# Substitutions in a minibinder against an MmcQ/YjbR family protein

The target was an MmcQ/YjbR family DNA-binding protein from Alphaproteobacteria.

Target sequence: MSDVNSIFERLKLLAVQAGLPEVEQSTHYGTPALKVGGKAFVSVKNDETIVLAVPIDEKERLIEMAPDIYFQTDHYRGWPSLPVRIDEISDDELKMRLVAAWRFRAPKKLAATYQG

Starting binder sequence: SRLEELLEEAGRIFLRLARENGSDEEVTDAFEDFIERVFPLVPPEDRELAEDVLFRVHREFMAQ

Backbone model:
């Protein structure tokens, strides 16, 4: 079972590999998080779960496509936040999700410069 | 509990003020910032409860 620190290191590495600019290491509601423009786009909820920033209308599609990876609880209903089972998601898919989350939270001028 | 009641009241007040000129997205964004500011004031052992309470308050507010 991965621990929170190793999960956060995995997220940081994937963000670097994707070339995401202006990523800040921080906390979000007391958990390790990556932020852009002061907004968290991913955080490590616990040793099993990360939470990604995802537009509300996209959450249902992701859960439908891969319910063993993406899920929802009433806690996150109505929020642009999606729980992810960290041990079920591949590095390739997680990298794509980190790019999408970063684009979602980044200031529009910054997002327009990214050639990902 | 007293913490739960305080968080409920503070959260409802904040949401009512944010709603005055905000879209659903703007209200939710402002409330995320509010929660970020409150969390350091909450003892670590109570943070899961605080999150649950504040997320519930938001969910109930947005459902009306």
């Amino acid at each position: 079972m991965s621990d929170v620190n190793s999960i956060f290191e995995r997220l940081k590495l994937l963000a670097v590999q994707a070339g995401l600019p202006e990523v800040e290491q921080s906390t979000h509601y007391g958990t390790p998080a990556l932020k852009v423009g002061g907004k968290a786009f991913v955080s490590v909820k616990n040793d099993e779960t990360i939470v990604l920033a995802v537009p509300i209308d996209e959450k249902e599609r992701l859960i439908e496509m891969a319910p063993d990876i993406y899920f929802q609880t009433d806690h996150y209903r109505g929020w642009p936040s999606l729980p992810v089972r960290i041990d079920e998601i591949s590095d390739d898919e997680l990298k794509m999700r980190l790019v999408a989350a970063w684009r979602f939270r980044a200031p529009k001028k910054l997002a327009a410069t990214y050639q990902g | 509990s007293r913490l739960e009641e305080l968080l409920e009241e503070a959260g409802r007040i904040f949401l009512r003020l944010a709603r005055e000129n905000g879209s659903d997205e703007e209200v939710t964004d402002a409330f995320e910032d509010f929660i970020e500011r409150v969390f350091p004031l909450v003892p670590p052992e109570d943070r899961e409860l605080a999150e649950d309470v504040l997320f519930r308050v938001h969910r109930e507010f947005m459902a009306q």

All structures and binding outcomes below were computed, and none was measured experimentally.

## Step 1: Ile35→Tyr

Against the starting design, which served as the first parent sequence, Ile35→Tyr likely lost on binding. Ile35, in the binder's second helix, had packed against target Tyr29 and Trp79. The variant could not be placed reliably on the target, perhaps because a bulky ring did not fit between these aromatic residues.

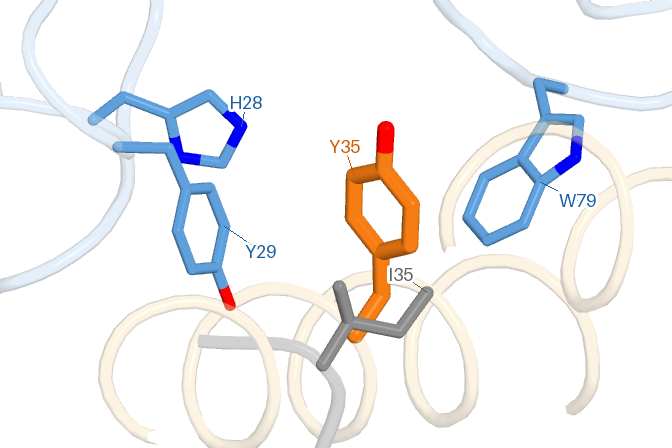
Ile35→Tyr beside target His28, Tyr29 and Trp79, with the old side chain in gray, the new one in orange and target residues in blue. Only one of the repeated predictions is pictured each time, with dashes for its possible hydrogen bonds; a bond that most other predictions lack is treated as absent in the text.

## Step 2: Ile35→Gln

Ile35→Gln probably made a worse binder than the parent sequence. Again, no dependable complex emerged. Glutamine is smaller than tyrosine, so bulk was unlikely to be the whole explanation; its polar amide may have been a poor substitute for a branched hydrocarbon against target Tyr29 and Trp79.

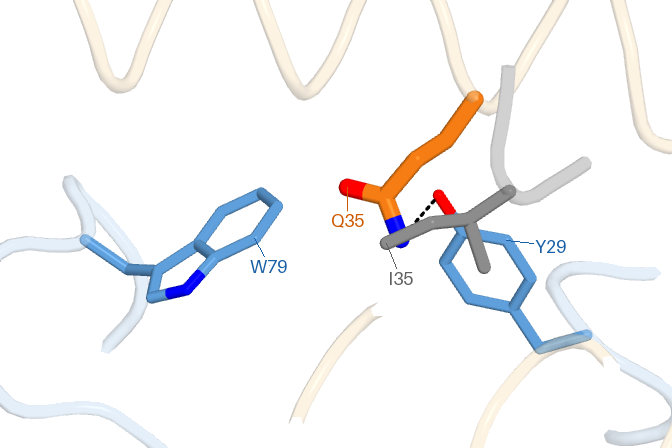
Ile35→Gln with target Tyr29 and Trp79.

## Step 3: Glu32→Asp

Glu32→Asp was predicted to be a clear winner, with a large gain in binding, and was carried forward. In helix 2, Glu32 had rested on target Trp79 and formed a salt bridge with Arg105. Asp32 instead hydrogen-bonded to target His28 and Tyr29 and paired with Lys39. Binder Glu51 also gained packing on target Tyr29, while binder Asp52 lost its hydrogen bond to target His75. Shortening the side chain by one methylene apparently placed the same charge among better partners.

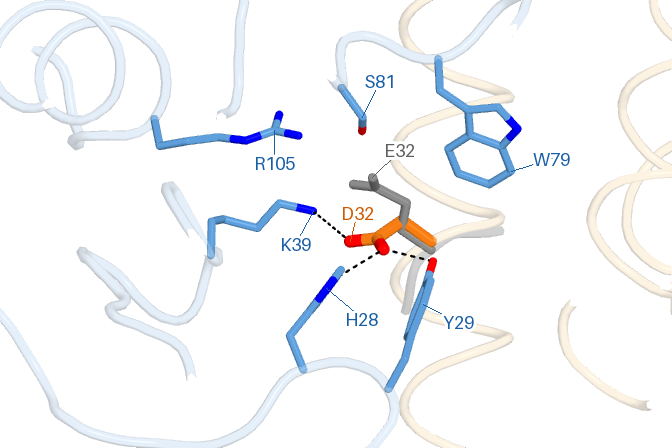
Glu32→Asp with target His28, Tyr29, Lys39, Trp79 and Arg105.

## Step 4: Phe55→Leu

The Phe55→Leu variant performed worse in the predictions than the parent sequence, which now contained Asp32. Phe55, in helix 3, had touched target Tyr29, His75, Tyr76 and Trp79. Leucine kept all but Tyr29, suggesting that the larger ring was needed to span this aromatic cluster. Shifts elsewhere, including binder Asp29 exchanging target Arg105 for Lys39, did not compensate.

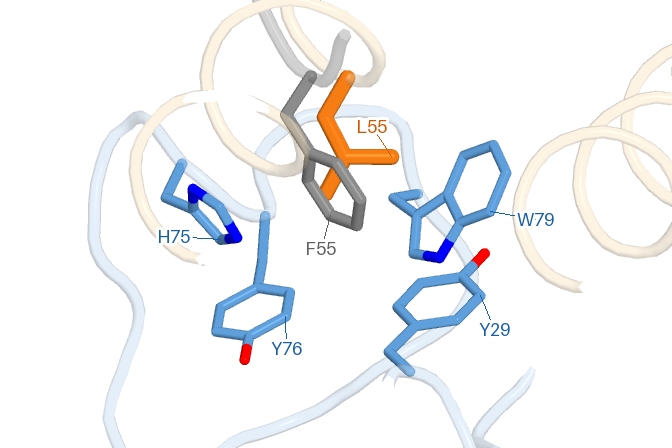
Phe55→Leu with target Tyr29, His75, Tyr76 and Trp79.

## Step 5: Glu36→Arg

In silico, the affinity of the Glu36→Arg variant declined sharply relative to the parent sequence. Glu36, in helix 2, had lain against target His28 and Tyr29 and formed a salt bridge with Lys35. With arginine, the binding geometry was uncertain. The charge reversal plausibly turned attraction to the lysine into repulsion.

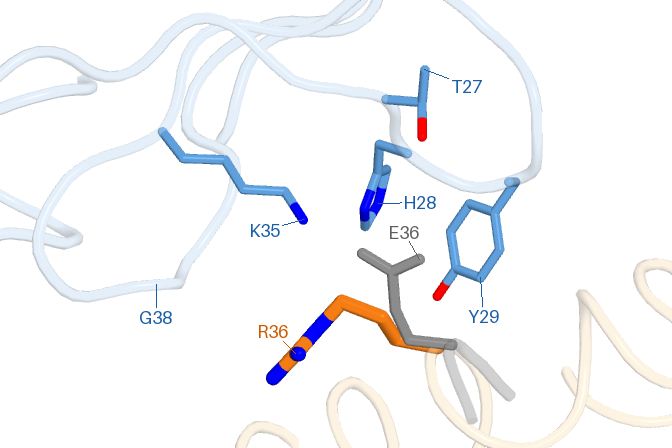
Glu36→Arg with target His28, Tyr29 and Lys35.

## Step 6: Phe31→Val

Compared with the parent sequence, Phe31→Val ranked far lower for predicted binding. Both side chains packed on target Trp79 from helix 2, and binder Asp32 gained contact with that residue, so the contacts alone did not explain the drop. Valine may have covered less of the indole or supported the binder's helices less well.

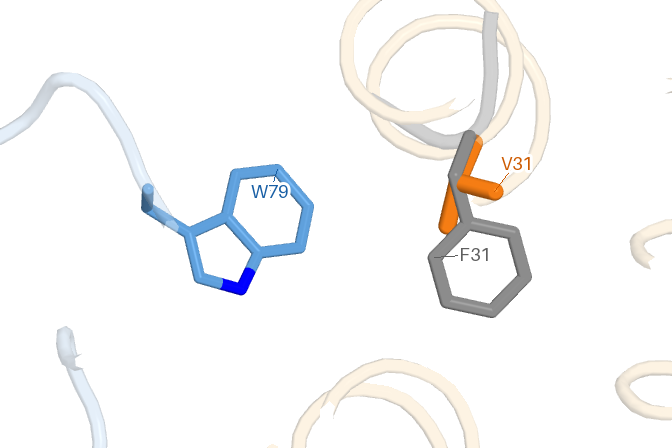
Phe31→Val with target Trp79.

## Step 7: Asp32→Ala

Asp32→Ala likely lost heavily to the parent sequence on binding. The aspartate's links to target His28, Tyr29 and Lys39 gave way to a backbone hydrogen bond with Tyr29 alone. Binder Asp33 also lost its salt bridge to target Lys39, and binder Glu51 its packing on Tyr29. Shortness was evidently insufficient, and the carboxylate seemed to organize neighboring contacts too.

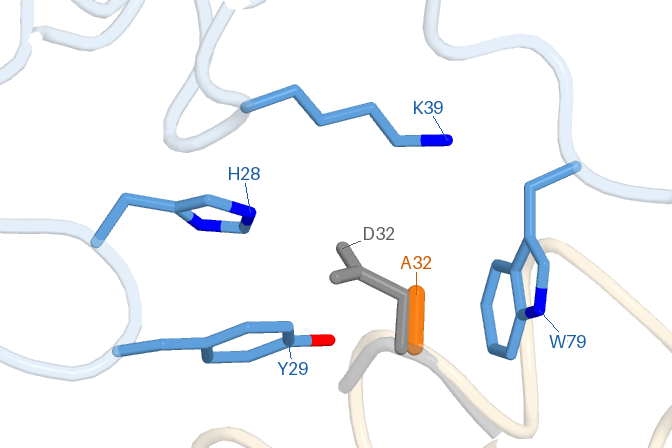
Asp32→Ala with target His28, Tyr29, Lys39 and Trp79.

## Step 8: Glu51→Gln

Glu51→Gln probably gave a much worse binder than the parent sequence. At this helix 3 position, glutamine preserved the packing on target Tyr29 and His75 and the hydrogen bond to His75, but lost the salt bridge with Lys45. Binder Asp52 regained its bond to target His75. Because the two side chains are nearly identical in shape, the result pointed to the negative charge.

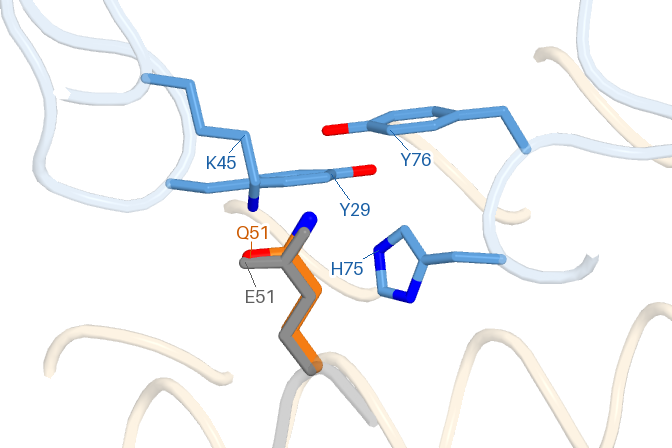
Glu51→Gln with target Tyr29, Lys45, His75 and Tyr76.

## Step 9: His58→Met

His58→Met was a loser for predicted binding by a wide margin. His58, in helix 3, had packed on target Gly78 and Trp79 and hydrogen-bonded to the latter. Methionine retained only the Trp79 packing, and binder Asp32 lost its links to target His28 and Lys39. A flexible, nonpolar chain apparently could not replace a flat ring able to hydrogen-bond.

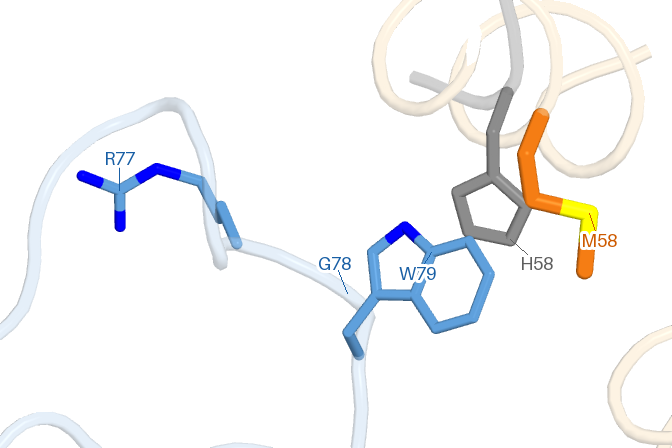
His58→Met with target Gly78 and Trp79.

## Step 10: Thr28→Ile

The Thr28→Ile variant was predicted to perform worse than the parent sequence. Thr28, in helix 2, had touched target Trp79, and isoleucine reached Pro80 as well. Binder Asp52 gained a hydrogen bond to target His75, but binder His58 lost its bond to Trp79. The added bulk may have disturbed the fit around the tryptophan.

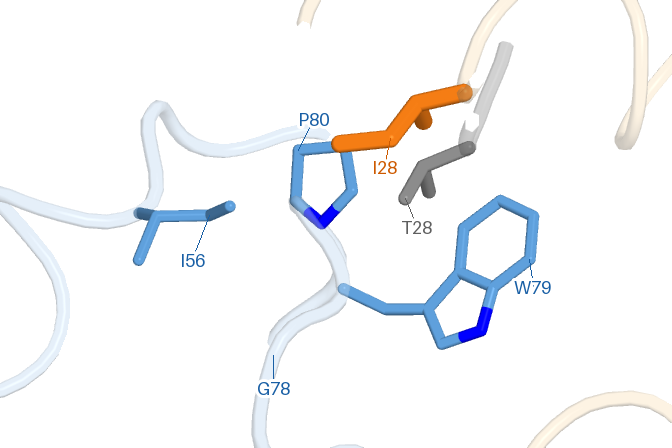
Thr28→Ile with target Gly78, Trp79 and Pro80.

## Step 11: Phe31→Ile

Computed affinity fell steeply from the parent sequence with Phe31→Ile. Isoleucine still touched target Trp79, but binder Asp32 moved onto that residue and lost its links to target His28 and Lys39. As with valine, a β-branched side chain seemed a poor replacement for the aromatic ring.

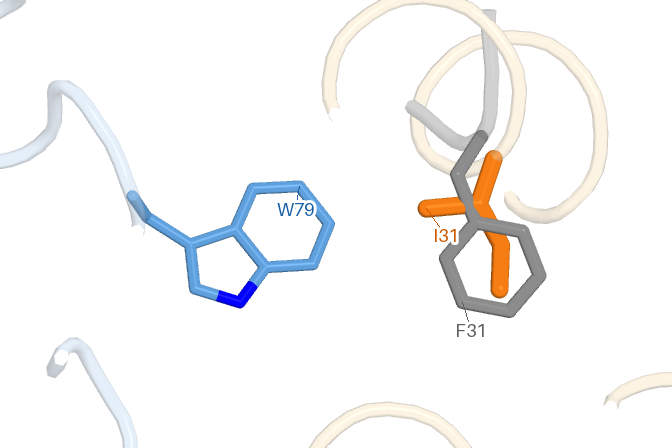
Phe31→Ile with target Trp79.

## Step 12: Arg47→Tyr

Arg47→Tyr ranked above the parent sequence for predicted binding and was carried forward. Arg47, in helix 3, had made no lasting contact with the target, whereas tyrosine packed against target Gly30. Glycine leaves the backbone exposed, which may have offered the ring a surface to rest on. Binder Asp32 lost its hydrogen bond to target His28, suggesting that this bond was dispensable.

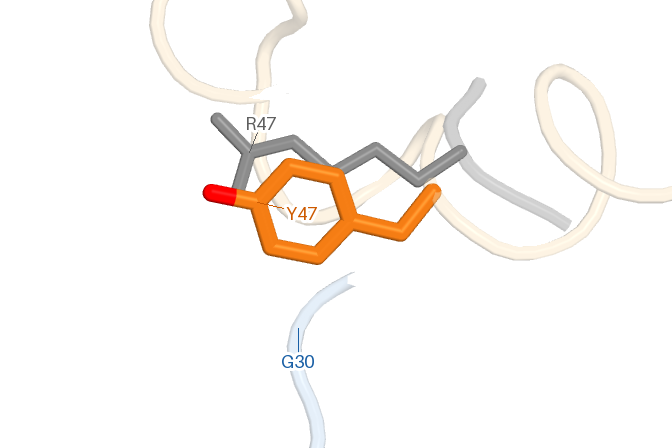
Arg47→Tyr with target Gly30.

## Step 13: Ile35→Met

Against the parent sequence, now containing Asp32 and Tyr47, Ile35→Met likely lost on binding. Methionine packed on target Tyr29 and Trp79 just as isoleucine had, so the contacts offered no explanation. Together with the tyrosine and glutamine variants, it suggested a preference for isoleucine's compact, branched shape beyond hydrophobicity alone.

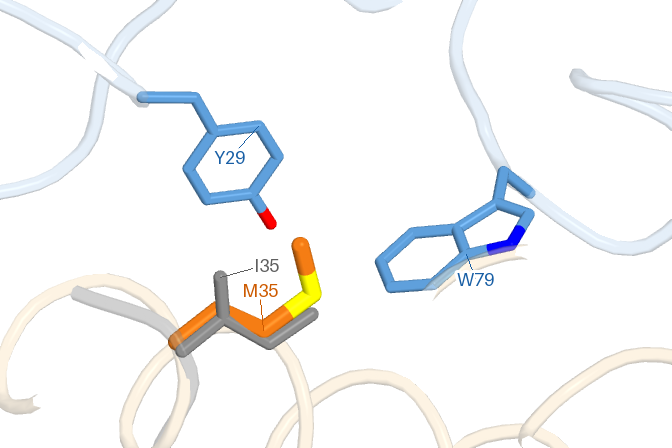
Ile35→Met with target Tyr29 and Trp79.

## Step 14: Phe31→Ile

Repeated in the Tyr47 background, Phe31→Ile again probably made a much worse binder. Packing on target Trp79 persisted, and this time no other contact changed. The disruption of binder Asp32 in step 11 was therefore unlikely to be the main cause; loss of the ring itself was the common feature.

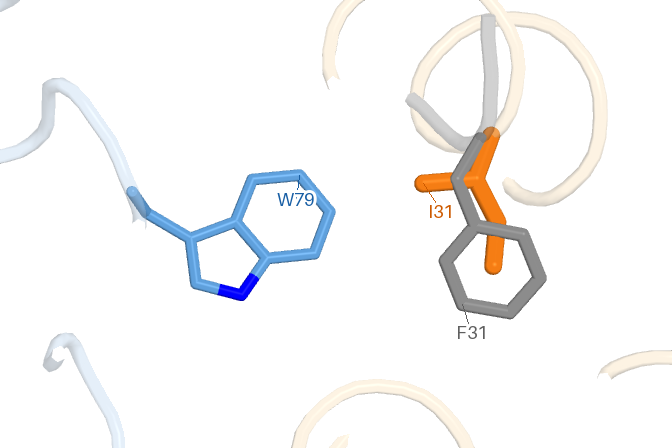
Phe31→Ile with target Trp79.

## Step 15: Asp32→Ser

Asp32→Ser was a loser for predicted binding relative to the parent sequence. Serine hydrogen-bonded to target Tyr29 through both side chain and backbone, but could not form the salt bridge with Lys39. Glutamate, alanine and serine had all lacked that pairing, consistent with a need for both the charge and the short reach of aspartate.

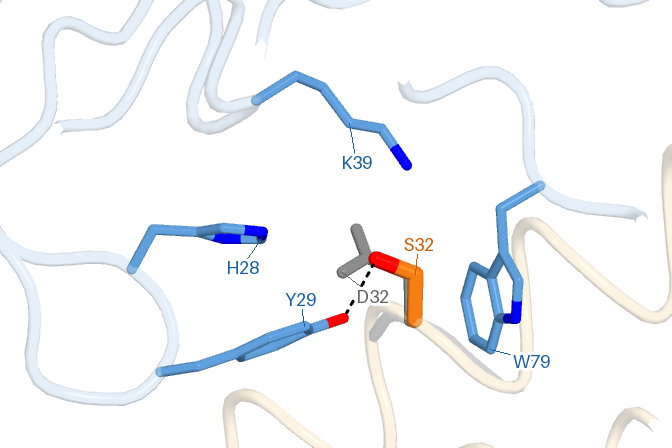
Asp32→Ser with target His28, Tyr29, Lys39 and Trp79.

## Step 16: Asp46→Leu

The Asp46→Leu variant performed about on par with the parent sequence in the predictions and was not retained. Neither side chain at this helix 3 position made persistent contact with the target, which probably explained why such a large change in chemistry mattered so little.

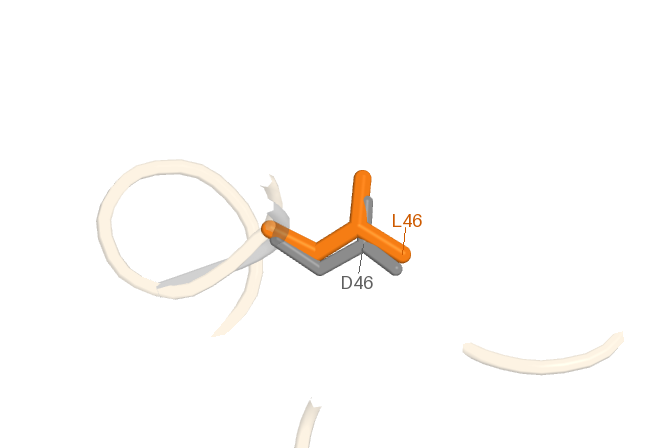
Asp46→Leu, with no target residue near enough to be drawn.

## Step 17: His58→Asn

In silico, His58→Asn lowered affinity greatly relative to the parent sequence. Like methionine, asparagine kept the packing on target Trp79 but lost both the hydrogen bond and the contact with Gly78. Polarity alone did not suffice, and the imidazole's reach and geometry appeared to matter.

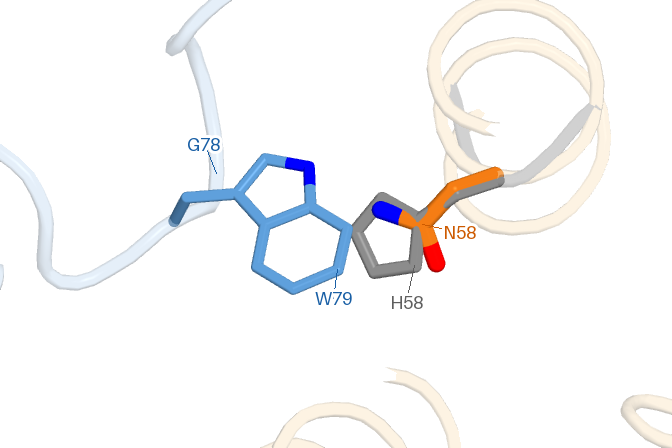
His58→Asn with target Gly78 and Trp79.

## Final design: Glu32→Asp + Arg47→Tyr

The best design carried Glu32→Asp + Arg47→Tyr. It was predicted to bind far better than the starting design, and its interface was modelled with confidence.

Final binder sequence: SRLEELLEEAGRIFLRLARENGSDEEVTDAFDDFIERVFPLVPPEDYELAEDVLFRVHREFMAQ

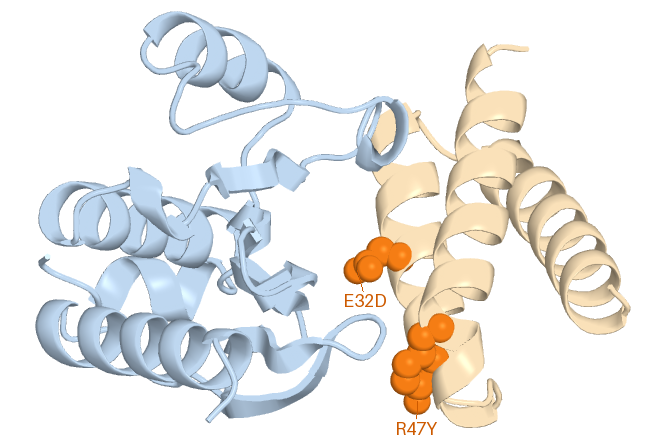
The final complex, with the target in pale blue, the binder in pale orange and the side chains that differ from the start as orange spheres.

## What the predictions favored

The predictions favored close packing from binder helices 2 and 3 around target Tyr29 and Trp79. The preferred binder residues were aromatic Phe31 and Phe55, branched Ile35, small Thr28, and His58 with its combination of ring packing and hydrogen bonding. Binder Tyr47 extended the interface to target Gly30, while position 46 tolerated leucine without benefit.

Around this patch, the predictions favored binder acids facing target lysines: Asp32 with Lys39, Glu36 with Lys35, and Glu51 with Lys45. Binder Asp29 and Asp33 also paired with target Lys39, binder Phe39 packed on target Tyr29, and binder Arg59 hydrogen-bonded to the backbone of target Asp74, but these positions were not varied.

The changes to avoid, according to the predictions, were removing or reversing the charge at binder position 32, 36 or 51, lengthening Asp32, replacing the rings at 31, 55 or 58 with nonaromatic side chains, enlarging Thr28 to isoleucine, and exchanging Ile35 for a bulkier, polar or more flexible residue.